# Mutating a minibinder against a Lachnospiraceae DUF3788 protein

The target, a DUF3788 family protein from Lachnospiraceae: MAKSIYLEKAMLSDELTLAVEVSGYKQQWDEIIRYLAETYVDFSQEWKYYGKAWGWTLMLKSKSKTLCYITPAQEYFQVSVIFNDKGRALAAAYDLPETVLQAVEASKSNPKNIPYDFDIRTNTDTDIAKRLIEIRSKT

The starting minibinder, 76 residues long: SAEQQLIELVPLVLMLIRDGVGDEMTEEEVEEQAFEFLRQKGRRIGERVVFIAFDIPEDPVERRVLRRVLRRVRAQ

Modelled complex:
Amino acid sequence: MAKSIYLEKAMLSDELTLAVEVSGYKQQWDEIIRYLAETYVDFSQEWKYYGKAWGWTLMLKSKSKTLCYITPAQEYFQVSVIFNDKGRALAAAYDLPETVLQAVEASKSNPKNIPYDFDIRTNTDTDIAKRLIEIRSKT
Amino acid sequence: SAEQQLIELVPLVLMLIRDGVGDEMTEEEVEEQAFEFLRQKGRRIGERVVFIAFDIPEDPVERRVLRRVLRRVRAQ
Repeated sequence: MAKSIYLEKAMLSDELTLAVEVSGYKQQWDEIIRYLAETYVDFSQEWKYYGKAWGWTLMLKSKSKTLCYITPAQEYFQVSVIFNDKGRALAAAYDLPETVLQAVEASKSNPKNIPYDFDIRTNTDTDIAKRLIEIRSKT
Repeated sequence: SAEQQLIELVPLVLMLIRDGVGDEMTEEEVEEQAFEFLRQKGRRIGERVVFIAFDIPEDPVERRVLRRVLRRVRAQ
């Protein structure tokens, strides 16, 4: 999981939301949020603090199921997904770039669930992230 | 260092517990998964240190499982 640029536990959720609104990646961030809200039932968002090493990240859920985490960095954000063995196998059936497929398989080095981290810098990255989140949602 | 290991591992454990509870795994299944993850990575993570440095889960199931995992890891 990427290190958030927002490391202070005392930050408020409204402050975090405002920081994203003025960022250079707001368009891509909003596109993912809108896609998830339109696609998944009982969609919810909650900022979570994971200590000084990782900082604040946004947890996105459908009902009780965590779809992904979104972590703001300086000039991009990162989508983090925890895949199990079923998810890693399902990813091979998707039309994803070879570099992404290799990275998803490499997350298997922790035999349980570890976050797969995918950087969002462009609209093409957003499209890939939607597919990664779909895989997580089905497994 | 032990401090650096704590800082890097506990967030992953919290994510594993949350995902397991969200996937409706039993508490026992979630606990075993998180314990095996931590067992392979190291020991001596105290409950008090975790609760000082990180958010305590508001969900009572997540909180209970986290406490049990940390106690088991320390006992090893």

Binder helix 1 lies across the site. Its P11, L14 and M15 meet an aromatic patch formed by target Y50, W54 and Y69, with binder R18 beside target K48. Farther along, binder D19 and D23 face a basic region containing target K65 and R136. Binder helix 2 reaches the target loop carrying K112 and I114, while helix 3 touches target Y50 and G51.

All structures and binding outcomes here are computed, not measured. Each step makes one mutation in the parent, meaning the best binder so far, and is judged against it.

## Step 1: P11->W

P11->W gives a worse predicted binder. In the parent, this helix 1 proline rests against target Y50 and W54, whereas the variant cannot be placed reliably on the target. Tryptophan is probably a poor fit for a space that holds proline's compact ring.

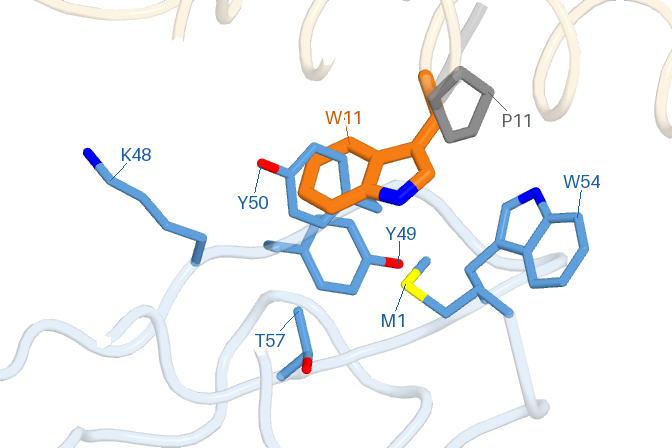
P11->W laid onto the parent's pose, with the old side chain gray, the new one orange, and target residues including Y50 and W54 blue. Each close-up shows one of several predicted models, with close polar atoms joined by dashes; the text counts only contacts that most of the models share.

## Step 2: E8->K

With E8->K, predicted affinity for the target falls. Binder E8, on helix 1, only grazes target W54, and the lysine variant has no dependable pose. So faint a contact does not explain the loss, though reversing the charge may be unfavorable near a lysine-rich site.

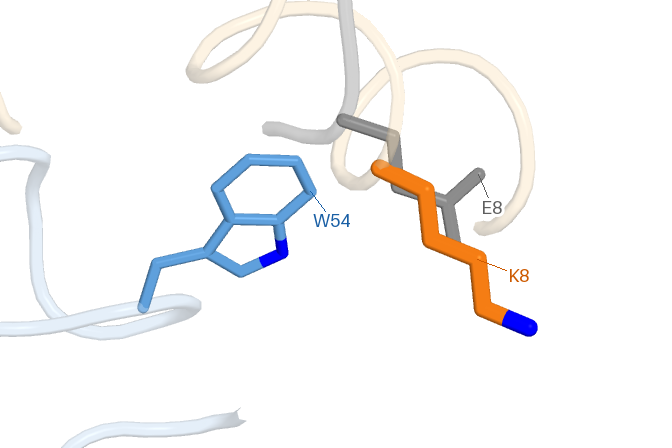
E8->K beside target W54.

## Step 3: M15->V

According to the prediction, the M15->V variant binds worse than the parent. Binder M15 extends from helix 1 to target M1, Y50 and Y69; with valine, the docking becomes uncertain. A short, branched side chain probably cannot span the same surface, and valine is also less suited to a helix.

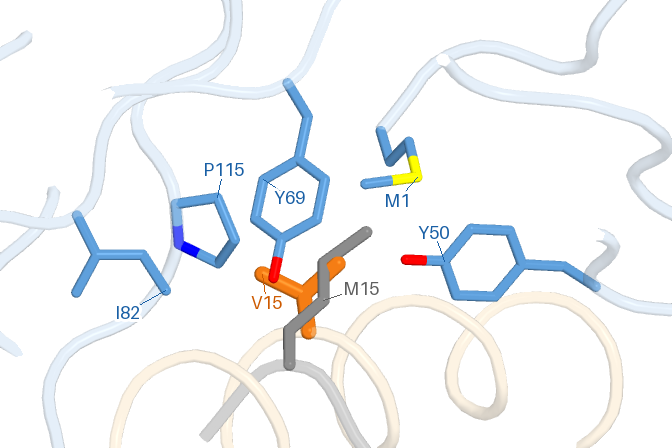
M15->V among target M1, Y50, Y69, I82 and P115.

## Step 4: F37->L

F37->L brings essentially no change in predicted binding. The phenylalanine on binder helix 2 leans on target I114, while leucine finds no lasting partner. The pose shifts: binder L12 leaves target P115, for example, and binder P11 gains target A53. Such exchanges may cancel out, and the parent keeps F37.

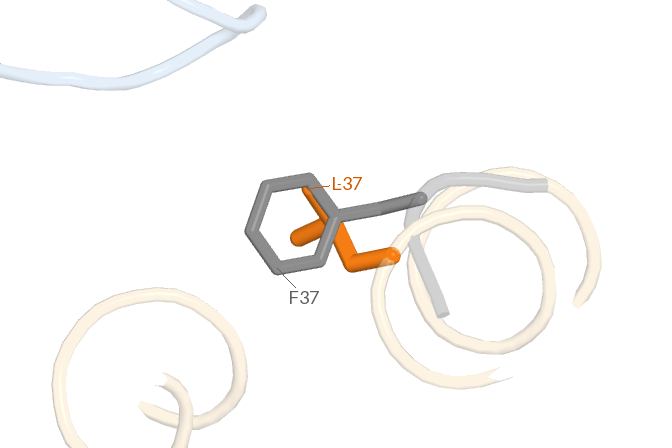
F37->L with the parent laid onto the new pose and no target residue near enough to draw.

## Step 5: Q33->E

With Q33->E, modelled affinity drops. Binder Q33, on helix 2, lies against target K112. Glutamate might seem a natural partner for that lysine, but the variant yields no trustworthy complex, and the contacts do not say why.

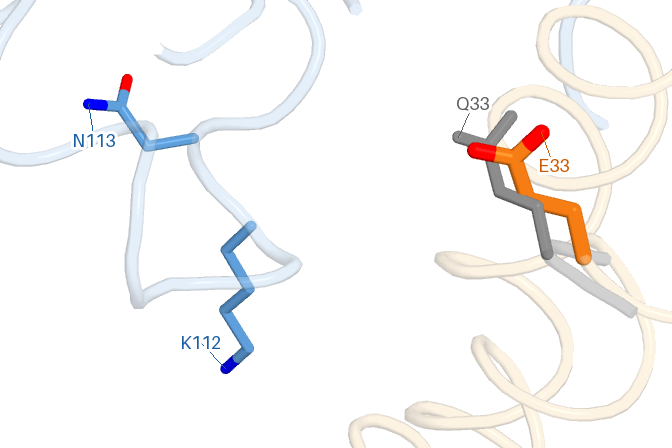
Q33->E near target K112 and N113.

## Step 6: L14->N

The L14->N variant is predicted to bind less well than the parent. Binder L14 presses against target Y50, and with asparagine the binder's placement is unresolved. A smaller, polar amide is likely a poor substitute for leucine's nonpolar surface against the ring.

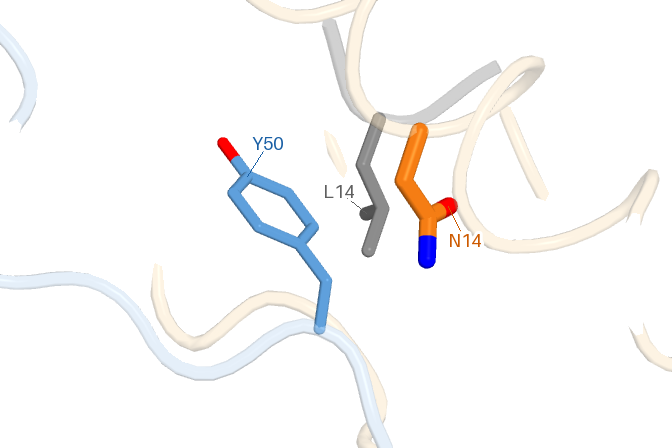
L14->N beside target Y50.

## Step 7: D19->T

D19->T makes a better predicted binder. On helix 1, the aspartate touches target I82 and forms a salt bridge with target R136. Threonine keeps the I82 contact and gives up the bridge. A neutral side chain with a methyl group may suit isoleucine better than a carboxylate, which is costly to shield from water. The mutation is carried forward in the new parent.

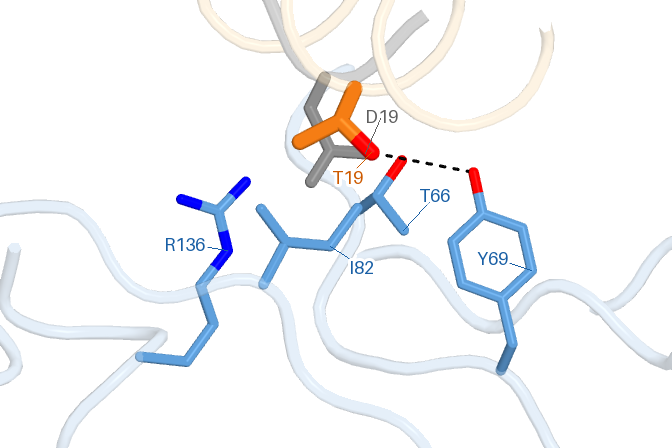
D19->T with target T66, Y69, I82 and R136.

## Step 8: D23->S

With D23->S, computed affinity falls sharply. Binder D23, at the end of helix 1, makes salt bridges to target K65 and R136. Serine is uncharged and can replace neither, which may be why the variant lacks a reliable pose.

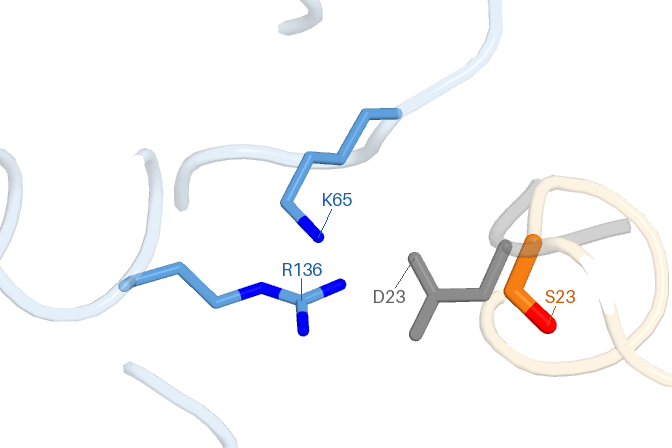
D23->S laid onto the parent's pose, beside target K65 and R136.

## Step 9: M15->F

The prediction has M15->F binding far worse than the parent. Binder M15 now contacts target I82 and P115 as well as M1, Y50 and Y69, while the variant has no well-defined placement. A rigid ring probably cannot follow this uneven surface as flexible methionine does.

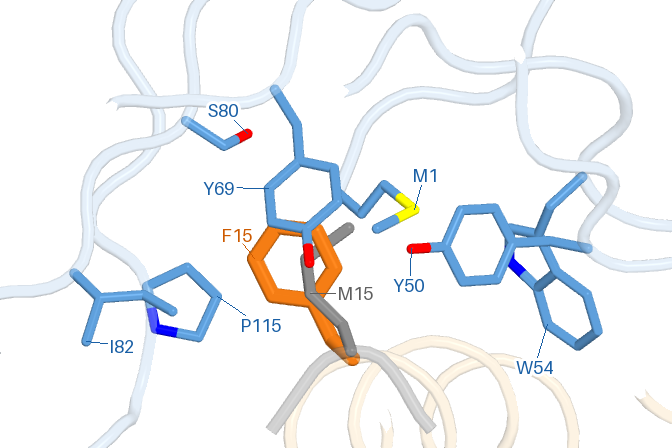
M15->F among target residues including M1, Y50, Y69, I82 and P115.

## Step 10: E24->S

E24->S leaves predicted binding about the same. In the binder loop after helix 1, either side chain only brushes target S64, suggesting that this charge contributes little. Binder I7 loses its contact with target A53 at no evident cost. The parent retains E24.

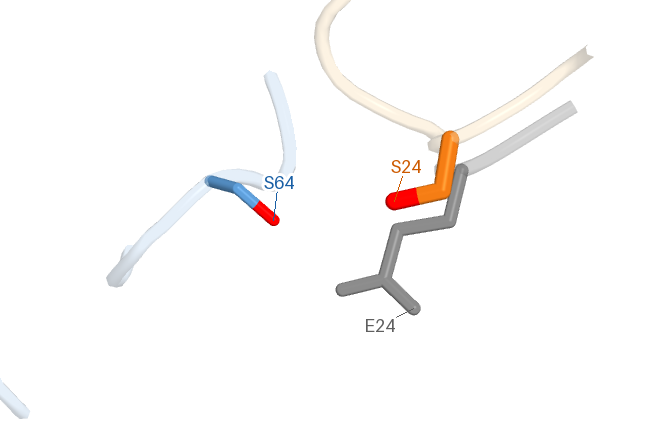
E24->S next to target S64.

## Step 11: P11->Q

With P11->Q, expected affinity drops steeply. The fit of binder P11 against target Y50 and W54 gives way to an uncertain complex. Since polar glutamine and aromatic tryptophan both lose ground, proline's compact shape may be what matters.

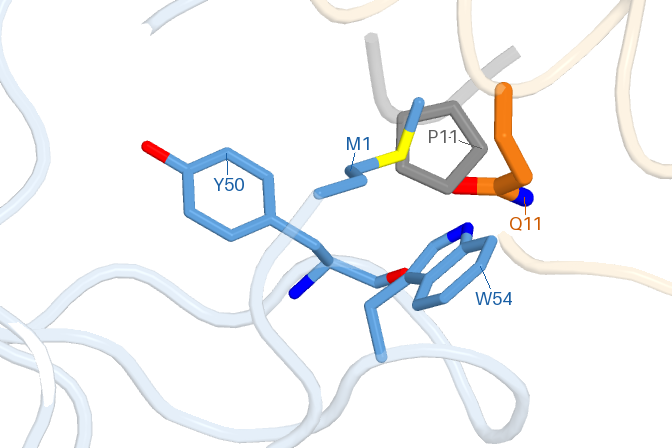
P11->Q with target M1, Y50 and W54.

## Step 12: D23->H

The D23->H variant is modelled as binding much worse than the parent. No convincing pose emerges. Histidine is bulkier than aspartate and offers no negative charge, so it presumably cannot replace the pairing with target K65 and R136.

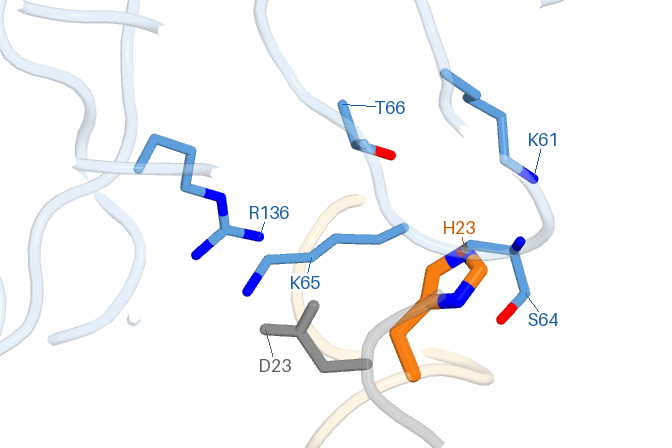
D23->H near target K61, S64, K65, T66 and R136.

## Step 13: D23->Q

D23->Q produces a far worse predicted binder. Glutamine can form hydrogen bonds, but it is neutral and longer than aspartate. The variant's position is in doubt, plausibly because it cannot make the salt bridges to target K65 and R136.

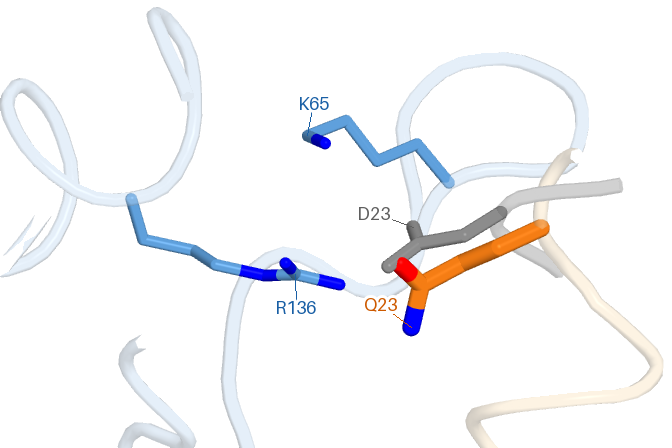
D23->Q laid onto the parent's pose, with target K65 and R136.

## Step 14: Q33->K

With Q33->K, predicted affinity stays roughly where it was. In the current parent, Q33 only skims target K112, and the lysine makes similarly faint contact with target N84. Neither seems to contribute much, and the mutation is not kept.

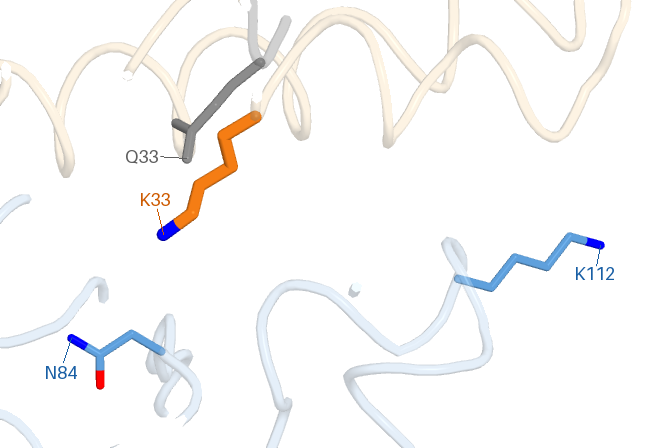
Q33->K with target N84 and K112.

## Step 15: M15->W

By the prediction, M15->W binds worse than the parent. Methionine fits among target M1, Y50, Y69, I82 and P115, but the tryptophan variant cannot be docked with confidence. Valine, phenylalanine and tryptophan all fall short, suggesting that the position needs reach and flexibility as well as hydrophobicity.

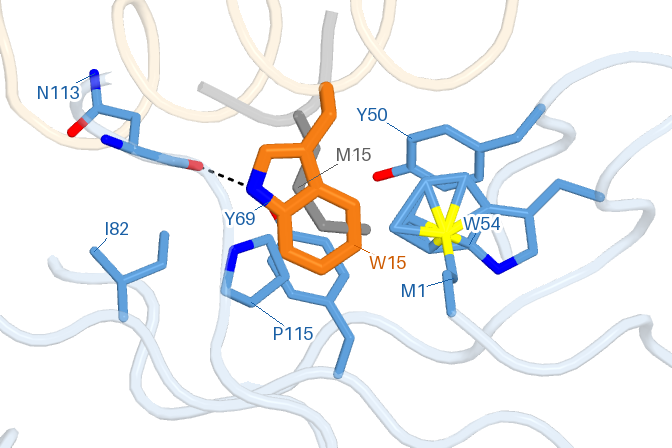
M15->W among target residues including Y50, W54, Y69 and P115.

## Step 16: D23->N

D23->N gives a much worse binder in the model. Asparagine nearly matches aspartate's shape, yet the salt-bridged arrangement with target K65 and R136 is replaced by an uncertain pose. This close substitution is the clearest sign that the negative charge itself matters.

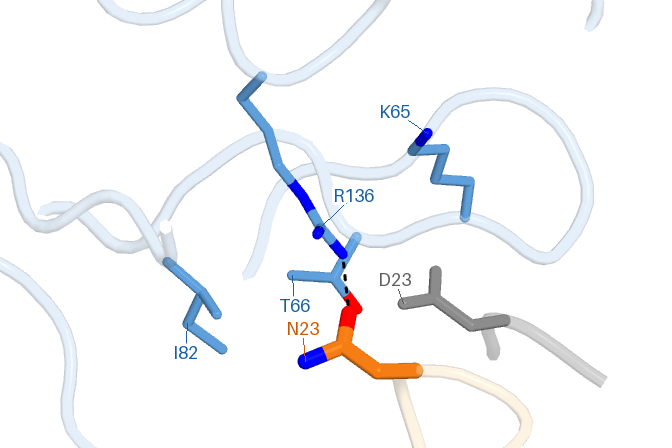
D23->N near target K65, T66, I82 and R136.

## Step 17: E8->R

With E8->R, computed affinity declines. Binder E8 has only glancing contact with target A53 and W54, and the variant's placement is unreliable. As with lysine, direct contacts offer no explanation, though longer-range repulsion from the basic site is possible.

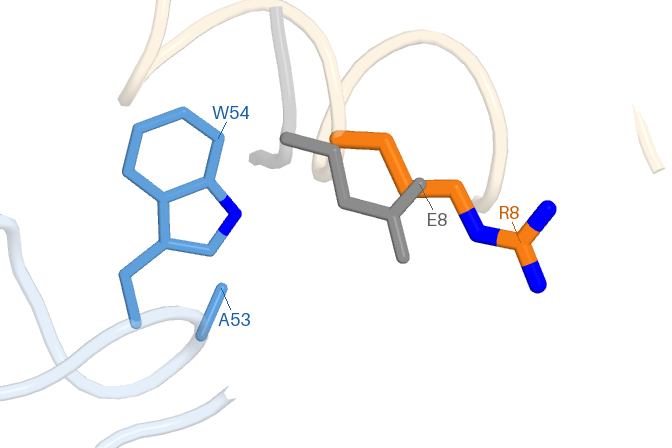
E8->R beside target A53 and W54.

## Step 18: Q33->R

The Q33->R variant is predicted to bind about as well as the parent. A slight touch on target K112 is exchanged for one on target I82, and binder I7 loses target A53. Like lysine, arginine appears tolerated without finding a firm partner, so the parent keeps Q33.

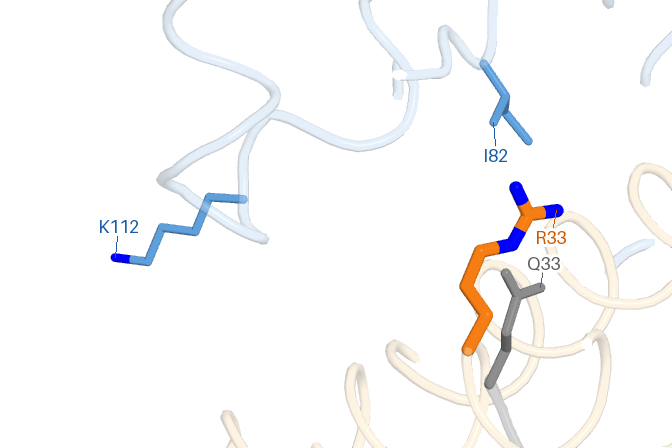
Q33->R with target I82 and K112.

## Step 19: R18->F

R18->F yields a far better predicted binder. The helix 1 arginine hydrogen-bonds to target Y50 but also lies against target K48, bringing like charges together. Phenylalanine instead nestles against target K48, Y50 and Y69. Relief of repulsion and added aromatic packing probably outweigh the lost hydrogen bond.

The pose also shifts, which may contribute. Binder I7 gains a backbone hydrogen bond to target W54, binder V10 meets that same tryptophan, and target M1 trades binder M15 for P11. Binder I7 leaves target A53, and binder G22 loses its backbone hydrogen bond to target S64. The mutation is kept.

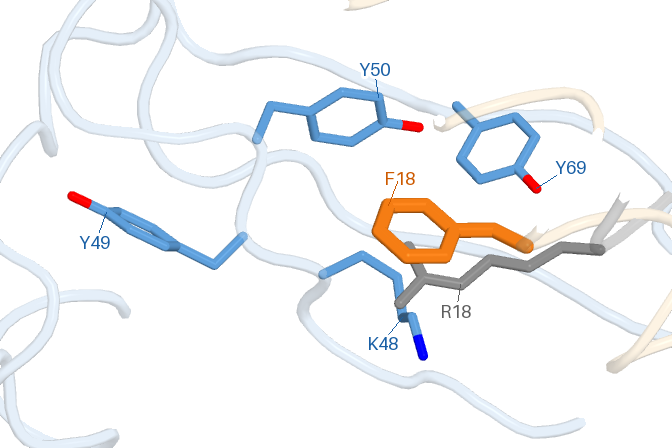
R18->F with target K48, Y49, Y50 and Y69.

## The final design: D19->T + R18->F

The best design carries D19->T + R18->F and is predicted to bind far better than the starting one.

Its sequence: SAEQQLIELVPLVLMLIFTGVGDEMTEEEVEEQAFEFLRQKGRRIGERVVFIAFDIPEDPVERRVLRRVLRRVRAQ

Its interface is modelled with confidence. Binder T19 rests on target T66 and hydrogen-bonds to target Y69, while binder G22 makes a backbone hydrogen bond to target K61. Binder D23 hydrogen-bonds to target T66 and keeps its salt bridge to target R136, though not the one to K65. Beyond helix 1, binder I56 covers target Y49, Y50 and G51, and binder E58 and E62 form salt bridges with target K9 and K48, respectively.

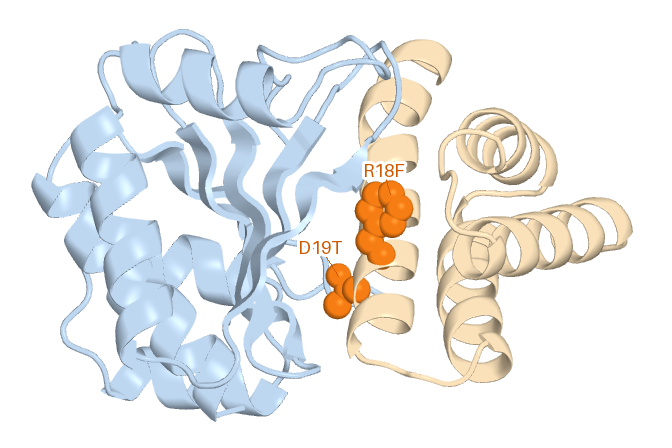
The final complex, with the target pale blue, the binder pale orange, and the side chains from D19->T + R18->F as orange spheres.

## What this target wants from a binder

The predictions favor a helix that presents well-fitted nonpolar side chains to target Y50, W54 and Y69. On the binder, that means compact proline at 11, leucine at 14, flexible methionine at 15 and phenylalanine at 18. They disfavor larger residues at 11, a polar amide at 14, and short branched or aromatic replacements at 15.

Charge is favored selectively. Binder position 23, facing target R136, does best with aspartate, and even asparagine is a far worse substitute. One turn away at 19, neutral threonine is preferred despite the lost salt bridge. Positive charge is best avoided at binder position 8 and at 18, beside target K48.

The edges appear more forgiving. Serine at binder position 24, lysine or arginine at 33, and leucine at 37 leave predicted binding about level, although glutamate at 33 lowers it.